Designing a minibinder against a UspA domain-containing protein

The target is a UspA domain-containing protein from Catellatospora chokoriensis, and its sequence, which may be a single domain of the protein, is: MRGLRWKQCEQPVTALRRAAWHGYLAVIAGLAPALRDVSTPDEQVTAEFAALGAHLHVHAGLWGEDGLRLVAVAARADAMFVAGDRTGSMVLTRALARRLFILSRSTPTRSQGGEDRPRPSGAAG

The site is a mostly helical surface with adjoining loops. Target residues Trp21, Tyr24, Leu25, Ile28, Ala29, Pro33 and Phe101 give it a nonpolar character, while Arg17, Arg18, Arg36, Asp37, Arg94 and Arg105 supply charge.

The binder has 71 residues in three helices and starts as: SDEALFRSIESSFLRLGRKPSSRGIVLDAIRELIESADRKLAEVGDDEKEYFRRAKARAERTFARIERENQ

Modelled complex:
Amino acid sequence: MRGLRWKQCEQPVTALRRAAWHGYLAVIAGLAPALRDVSTPDEQVTAEFAALGAHLHVHAGLWGEDGLRLVAVAARADAMFVAGDRTGSMVLTRALARRLFILSRSTPTRSQGGEDRPRPSGAAG
Amino acid sequence: SDEALFRSIESSFLRLGRKPSSRGIVLDAIRELIESADRKLAEVGDDEKEYFRRAKARAERTFARIERENQ
Repeated sequence: MRGLRWKQCEQPVTALRRAAWHGYLAVIAGLAPALRDVSTPDEQVTAEFAALGAHLHVHAGLWGEDGLRLVAVAARADAMFVAGDRTGSMVLTRALARRLFILSRSTPTRSQGGEDRPRPSGAAG
Repeated sequence: SDEALFRSIESSFLRLGRKPSSRGIVLDAIRELIESADRKLAEVGDDEKEYFRRAKARAERTFARIERENQ
């Protein structure tokens, strides 16, 4: 009787992986090229950071504590860019890509992947 | 949706790929995407392989288009 009950569980896991992959794409297809090309207008780089931040914020609940860290790292990379530290901004941007790629793997969350214990009152997401 | 996201990314690559200053950078990014999609194809279950095959195929077509349009 031990069968696969896959159909109910796959939606949340697939959503988690897909959102992470989409964030990865936003970094490597948008933000990173914009940062590397010094001729990119600052407003375009800022728009890329804003789009990435929005994506991370909307989906952060899927990734738990990792989601909060991603939002914070993206904000810091943005702040470094604003401060004129393009190199530092790019280092953090590559780190974001790496973390998002890892989260998009087939088993990004084990049953106890270091996330906080479920909270009875805080299940609001 | 996935399709809308792919189109948005493809459009961005094509737009940036037309700028001489970013063309090489964009081609490098697409190459990285293709490599990443290949790594995903080696790891993911059958239920996700089609998604990454599509991502890779679109990236390959975009790469070729940028090279051709800017030769």

All structures and binding effects described here are computational predictions, and none comes from experiment. Each candidate is made from, and compared with, the best design so far, called the parent. Substitutions always refer to the binder.

The first candidate combines Ser36Leu with Asp47Gly and is strongly disfavored by the calculation. In the parent, Ser36 of helix 2 nestles against the target's Trp21, Tyr24 and Phe101 and hydrogen-bonds to Tyr24, while Asp47 of helix 3 has no lasting contact. The candidate cannot be placed reliably on the target. Leucine may crowd the aromatic rings and glycine may loosen helix 3, but their effects cannot be separated.

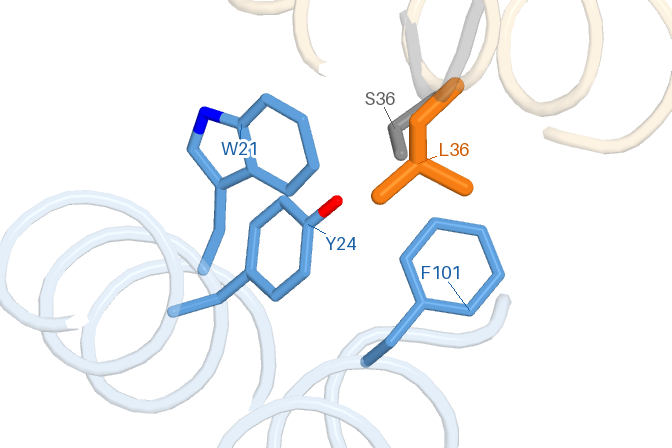
Ser36Leu is overlaid on the parent's pose near target Trp21, Tyr24 and Phe101, with the old side chain gray, the new one orange and target residues blue. The close-ups each come from a single predicted structure, whose polar contacts are dashed; the text goes by what most predictions agree on, which may be fewer bonds.

Glu43Ala together with Glu48Arg is computed to be highly unfavorable. Binder Glu43, on helix 2, forms a salt bridge with target Arg105, and Glu48, on helix 3, forms one with target Arg17. Neither replacement can make such a pair, and no dependable binding mode emerges. Setting an arginine against an arginine is a plausible cause, though the alanine may contribute.

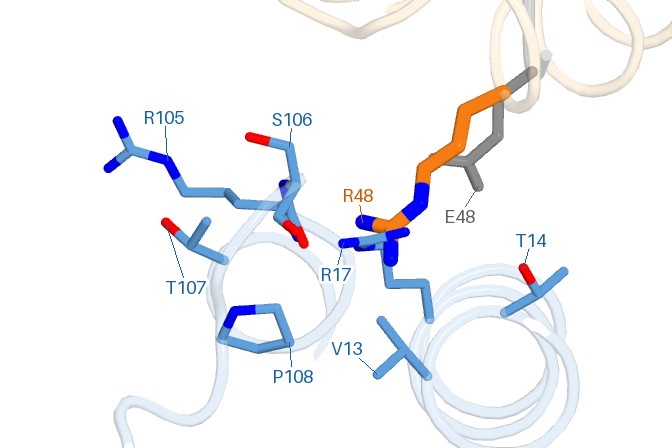
Glu48Arg is superimposed on the parent's pose, with target Thr14, Arg17 and Arg105 among the residues drawn.

Lys40Gln, in helix 2, is strongly favored by the calculation and becomes the parent. Like lysine, glutamine lies against target Trp21 and hydrogen-bonds to the backbone and side chain of Ser104, although contact with Phe101 drops away in this model. Elsewhere, binder Ser22 gains a hydrogen bond to target Asp37, and binder Asp2 loses one to target His22. The benefit may come from keeping the Ser104 bonds while removing a positive charge near target Arg105.

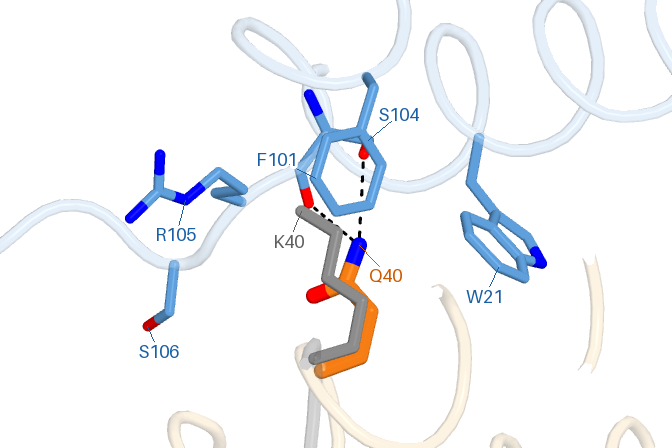
Lys40Gln is shown with target Trp21, Phe101, Ser104, Arg105 and Ser106.

The calculation strongly disfavors Ile25Leu. Ile25 of helix 2 rests against the target's Pro33, Arg36 and Asp37, whereas the leucine variant has no trustworthy placement. The two side chains are isomers, so shape is the likely issue: isoleucine branches next to the backbone, and leucine one carbon farther out.

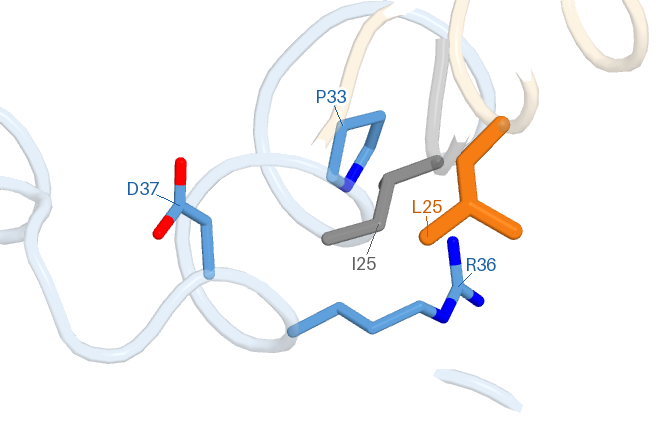
Ile25Leu is shown beside target Pro33, Arg36 and Asp37.

Tyr51Val, in helix 3, is computed to be unfavorable. The tyrosine lies against target Arg18 and Trp21 and hydrogen-bonds to Trp21 and His22. Valine only grazes Arg18 and Trp21 and has no hydroxyl. Binder Asp2, Phe6 and Glu48 pick up contacts with target His22, Leu25 and Thr14, respectively, but these apparently do not make up for the ring and its bonds.

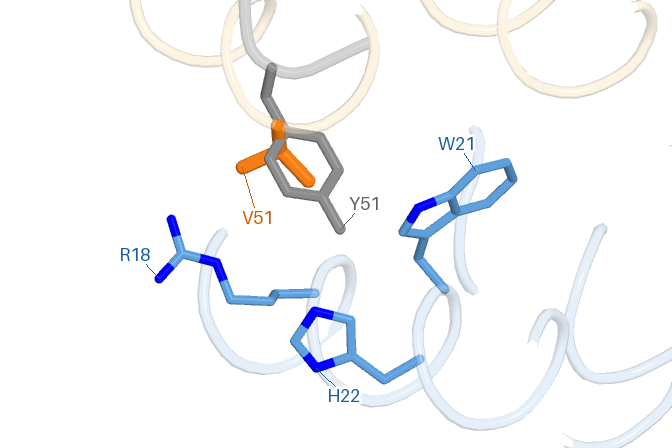
Tyr51Val is shown with target Arg18, Trp21 and His22.

Pairing Gln40Tyr with Phe52Tyr gives a candidate that the calculation disfavors by a wide margin. Binder Gln40 and Phe52, the latter on helix 3, both touch target Trp21 in the parent, and the new complex is too uncertain to interpret. A ring at 40 could disrupt the bonds to target Ser104, or a hydroxyl at 52 could be buried without a partner.

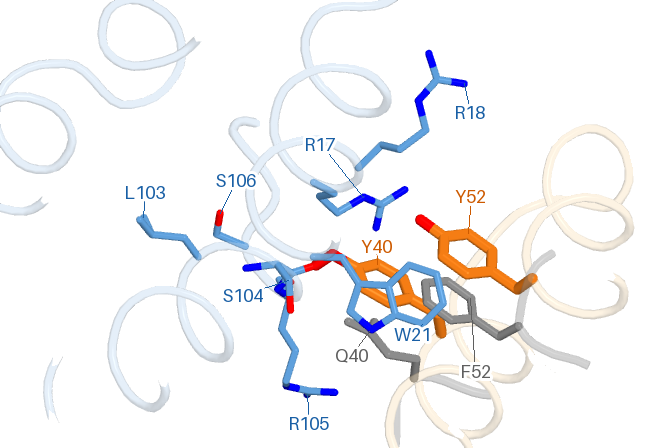
Gln40Tyr and Phe52Tyr appear among target residues including Arg17, Trp21 and Ser104.

Glu43Gln is computed to be roughly neutral, and the parent stays. Glutamate makes a salt bridge to target Arg105 and a hydrogen bond to the backbone of Ser106. Glutamine still lies along Arg105 and hydrogen-bonds to its side chain and backbone, while binder Ser22 loses its bond to target Asp37. An uncharged polar group seems able to stand in for the acid here.

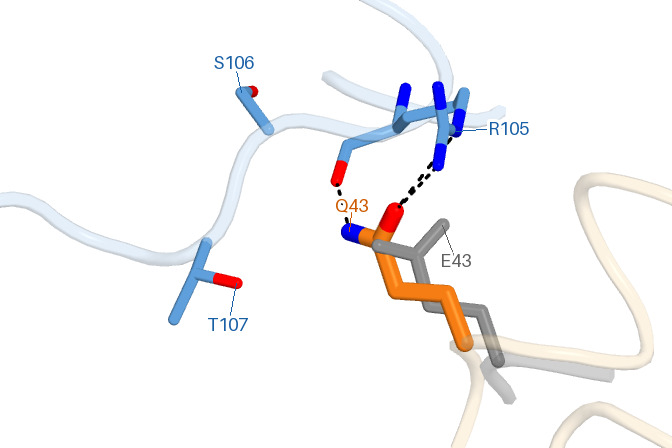
Glu43Gln is shown with target Arg105, Ser106 and Thr107.

A candidate carrying Glu32Pro and Phe52Ile is heavily disfavored by the calculation, with no reliable arrangement of the two chains. In the parent, Glu32 of helix 2 hydrogen-bonds to target Tyr24 and pairs with Arg94, and Phe52 meets target Trp21. Proline lacks the amide hydrogen needed in mid-helix and may distort helix 2, but losing the aromatic ring at 52 could also matter.

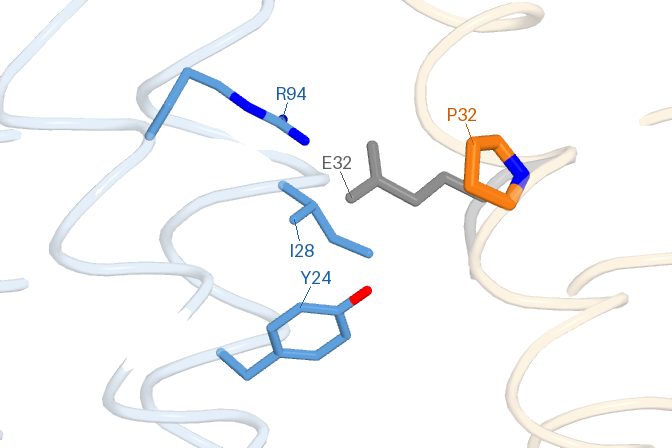
Glu32Pro is overlaid on the parent's pose beside target Tyr24, Ile28 and Arg94.

Ser22Tyr is computed to be very unfavorable. Near the start of helix 2, the serine hydrogen-bonds to target Asp37, and with tyrosine the binder's position becomes uncertain. Since that bond also vanished with Glu43Gln at no apparent cost, the bulk of the ring beside the target's loop is the likelier explanation.

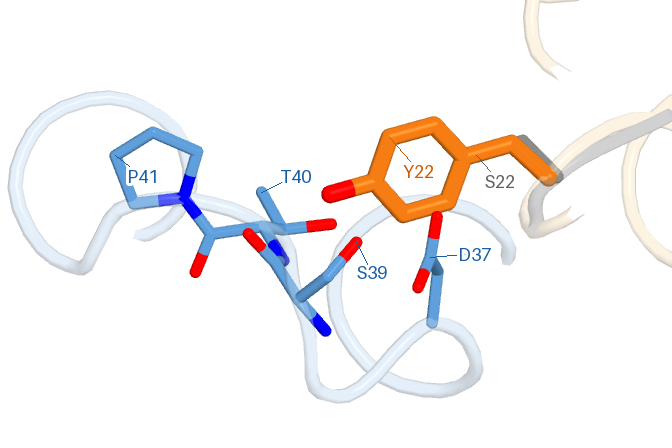
Ser22Tyr is superimposed on the parent's pose near target Asp37, Ser39, Thr40 and Pro41.

The calculation favors Arg39Ile, which joins Gln40 in the new parent. Both side chains at this helix 2 position lean on target Phe101, so the contacts alone do not explain the gain. Isoleucine probably offers the ring a better nonpolar partner, and it also removes a positive charge near target Arg105.

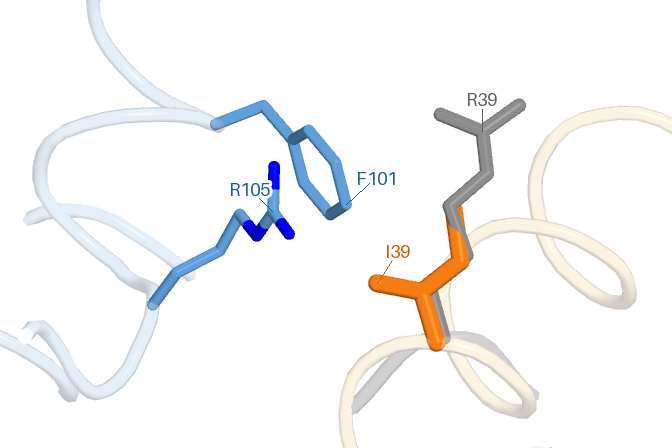
Arg39Ile is shown with target Phe101 and Arg105.

Arg15Gln, in helix 1, is neither favored nor disfavored by the calculation and is not kept. Neither side chain holds a persistent contact with the target. Removing a positive charge is therefore no general recipe, and its value seems to depend on the neighbors.

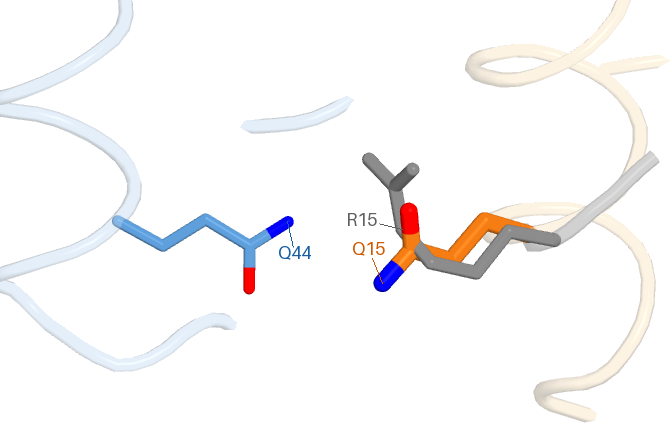
Arg15Gln is shown with target Gln44.

Leu5Val and Phe13Asp, made together in helix 1, are computed to be strongly unfavorable. The parent's Leu5 touches target His22 and its Phe13 covers target Ala29, but the candidate finds no convincing fit. Aspartate puts a charge against a nonpolar surface, and valine has less reach and suits helices less well than leucine. Either or both may be responsible.

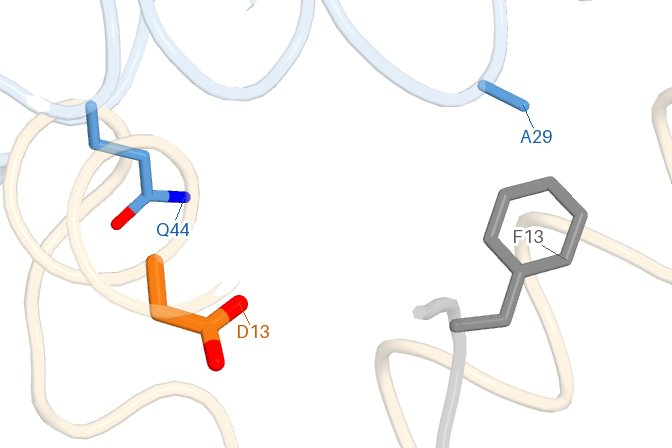
Phe13Asp is overlaid on the parent's pose near target Ala29 and Gln44.

The calculation sharply disfavors the combination of Ser21Val and Glu32Trp, both in helix 2. Binder Ser21 hydrogen-bonds to target Asp37 and Ser39, which valine merely brushes. Trp32 gives up the glutamate's bond to target Tyr24 and rests on Ile28. The added nonpolar contact does not seem to repay the lost polar ones, though the cost cannot be assigned to either substitution.

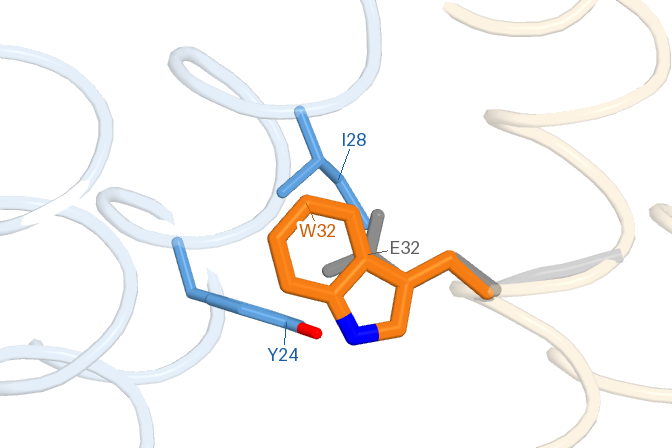
Glu32Trp is shown with target Tyr24 and Ile28.

Glu48Trp is computed to be highly unfavorable and leaves the binding mode unresolved. In this parent, binder Glu48 forms salt bridges with target Arg17 and Arg18, which a bulky, neutral indole cannot reproduce. Along with the earlier candidate containing Glu48Arg, this suggests that the arginines call for an acidic partner.

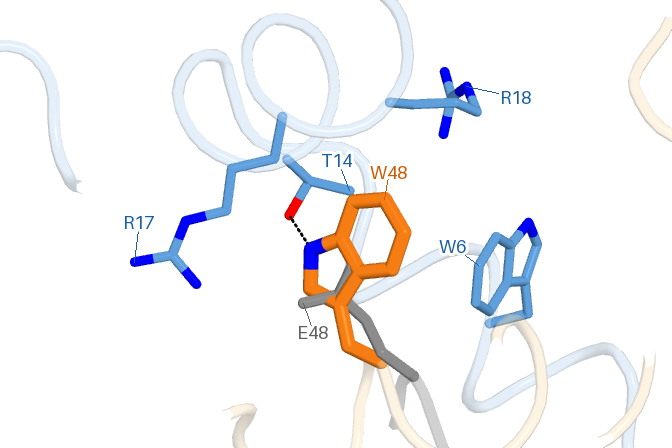
Glu48Trp is shown with target Trp6, Thr14, Arg17 and Arg18.

Lys19Arg with Ala55Leu is favored by the calculation, and both pass into the parent. In the loop before helix 2, Arg19 keeps the lysine's salt bridge to target Asp37 but not its hydrogen bond to Ser39. On helix 3, Leu55 reaches target Trp21, where alanine had no stable contact. Binder Asp28 gains a salt bridge to target Arg36, while binder Ser21, Glu32 and Tyr51 lose hydrogen bonds to target Ser39, Tyr24 and His22, respectively. Fuller burial of Trp21 is a reasonable explanation, but neither substitution is tested alone.

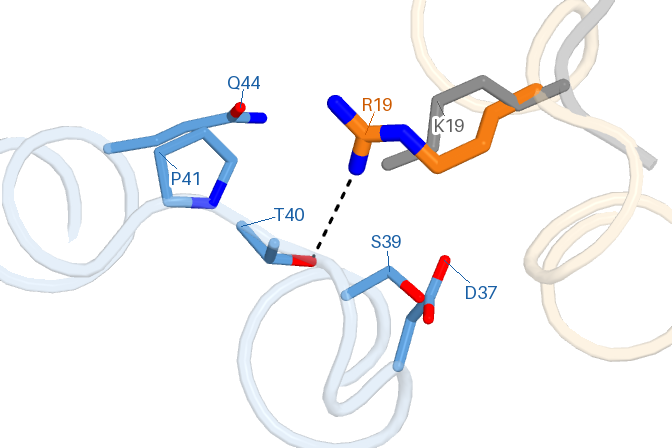
Lys19Arg is shown with target Asp37, Ser39, Thr40, Pro41 and Gln44.

Leu16His is computed to make little difference, so leucine remains. At this helix 1 position, leucine touches target Pro33. Histidine also touches Gly30 and Ala34 and hydrogen-bonds to the Gly30 backbone, but binder Asp28 loses its salt bridge to target Arg36. These changes may offset each other.

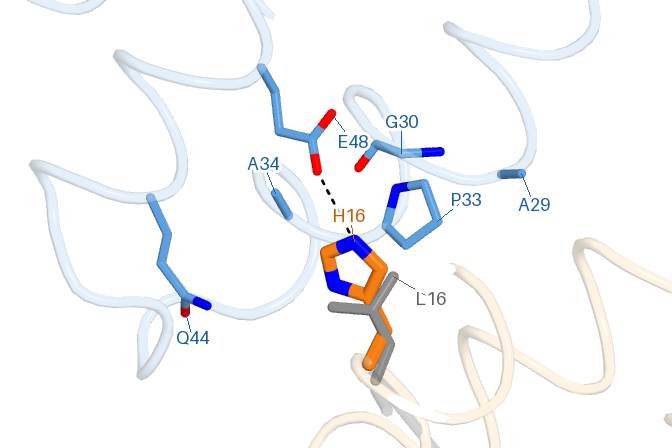
Leu16His appears among target residues including Gly30, Pro33 and Ala34.

The best design overall carries Lys19Arg, Arg39Ile, Lys40Gln and Ala55Leu. The calculation strongly favors it over the start and models its interface with confidence. Its sequence is: SDEALFRSIESSFLRLGRRPSSRGIVLDAIRELIESADIQLAEVGDDEKEYFRRLKARAERTFARIERENQ

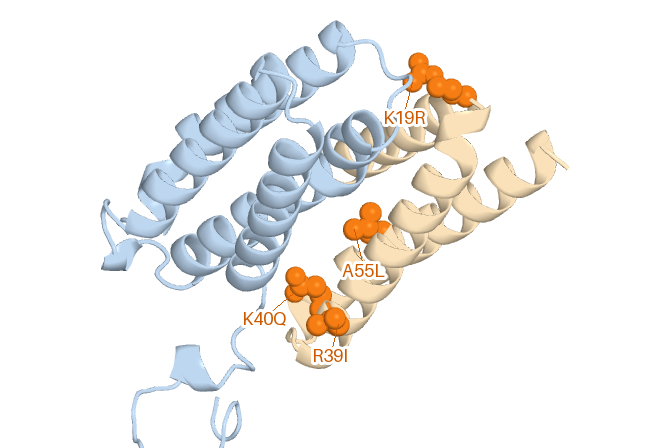
The whole final complex is shown with the target pale blue, the binder pale orange and the side chains that differ from the start as orange spheres.

For this target, the predictions favor a binder that surrounds Trp21 and covers the neighboring nonpolar surface. Binder Leu33, Ser36, Gln40, Tyr51, Phe52 and Leu55 all meet that tryptophan, and Leu5, Ile9, Phe13 and Leu16 extend the contact along helix 1. The best supported choices are a neutral amide at 40 that bonds to target Ser104, a nonpolar side chain at 39 against Phe101, isoleucine at 25 against Pro33, and tyrosine at 51. The cases for a small hydroxyl side chain at 36 and for the phenylalanines rest on paired substitutions and are less certain.

Around this center, the predictions favor an acid at binder position 48 for target Arg17 and Arg18, and either glutamate or glutamine at 43 for Arg105. Target Asp37 is met by a basic residue at 19 and small serines at 21 and 22, while positions 15 and 16 accept the alternatives tried. The calculations argue against positive charge at 39 and 40, bulky rings at 22 and 48, valine at 51 and even leucine at 25. On general grounds, proline within helix 2 and charge against the target's nonpolar surface are also best avoided.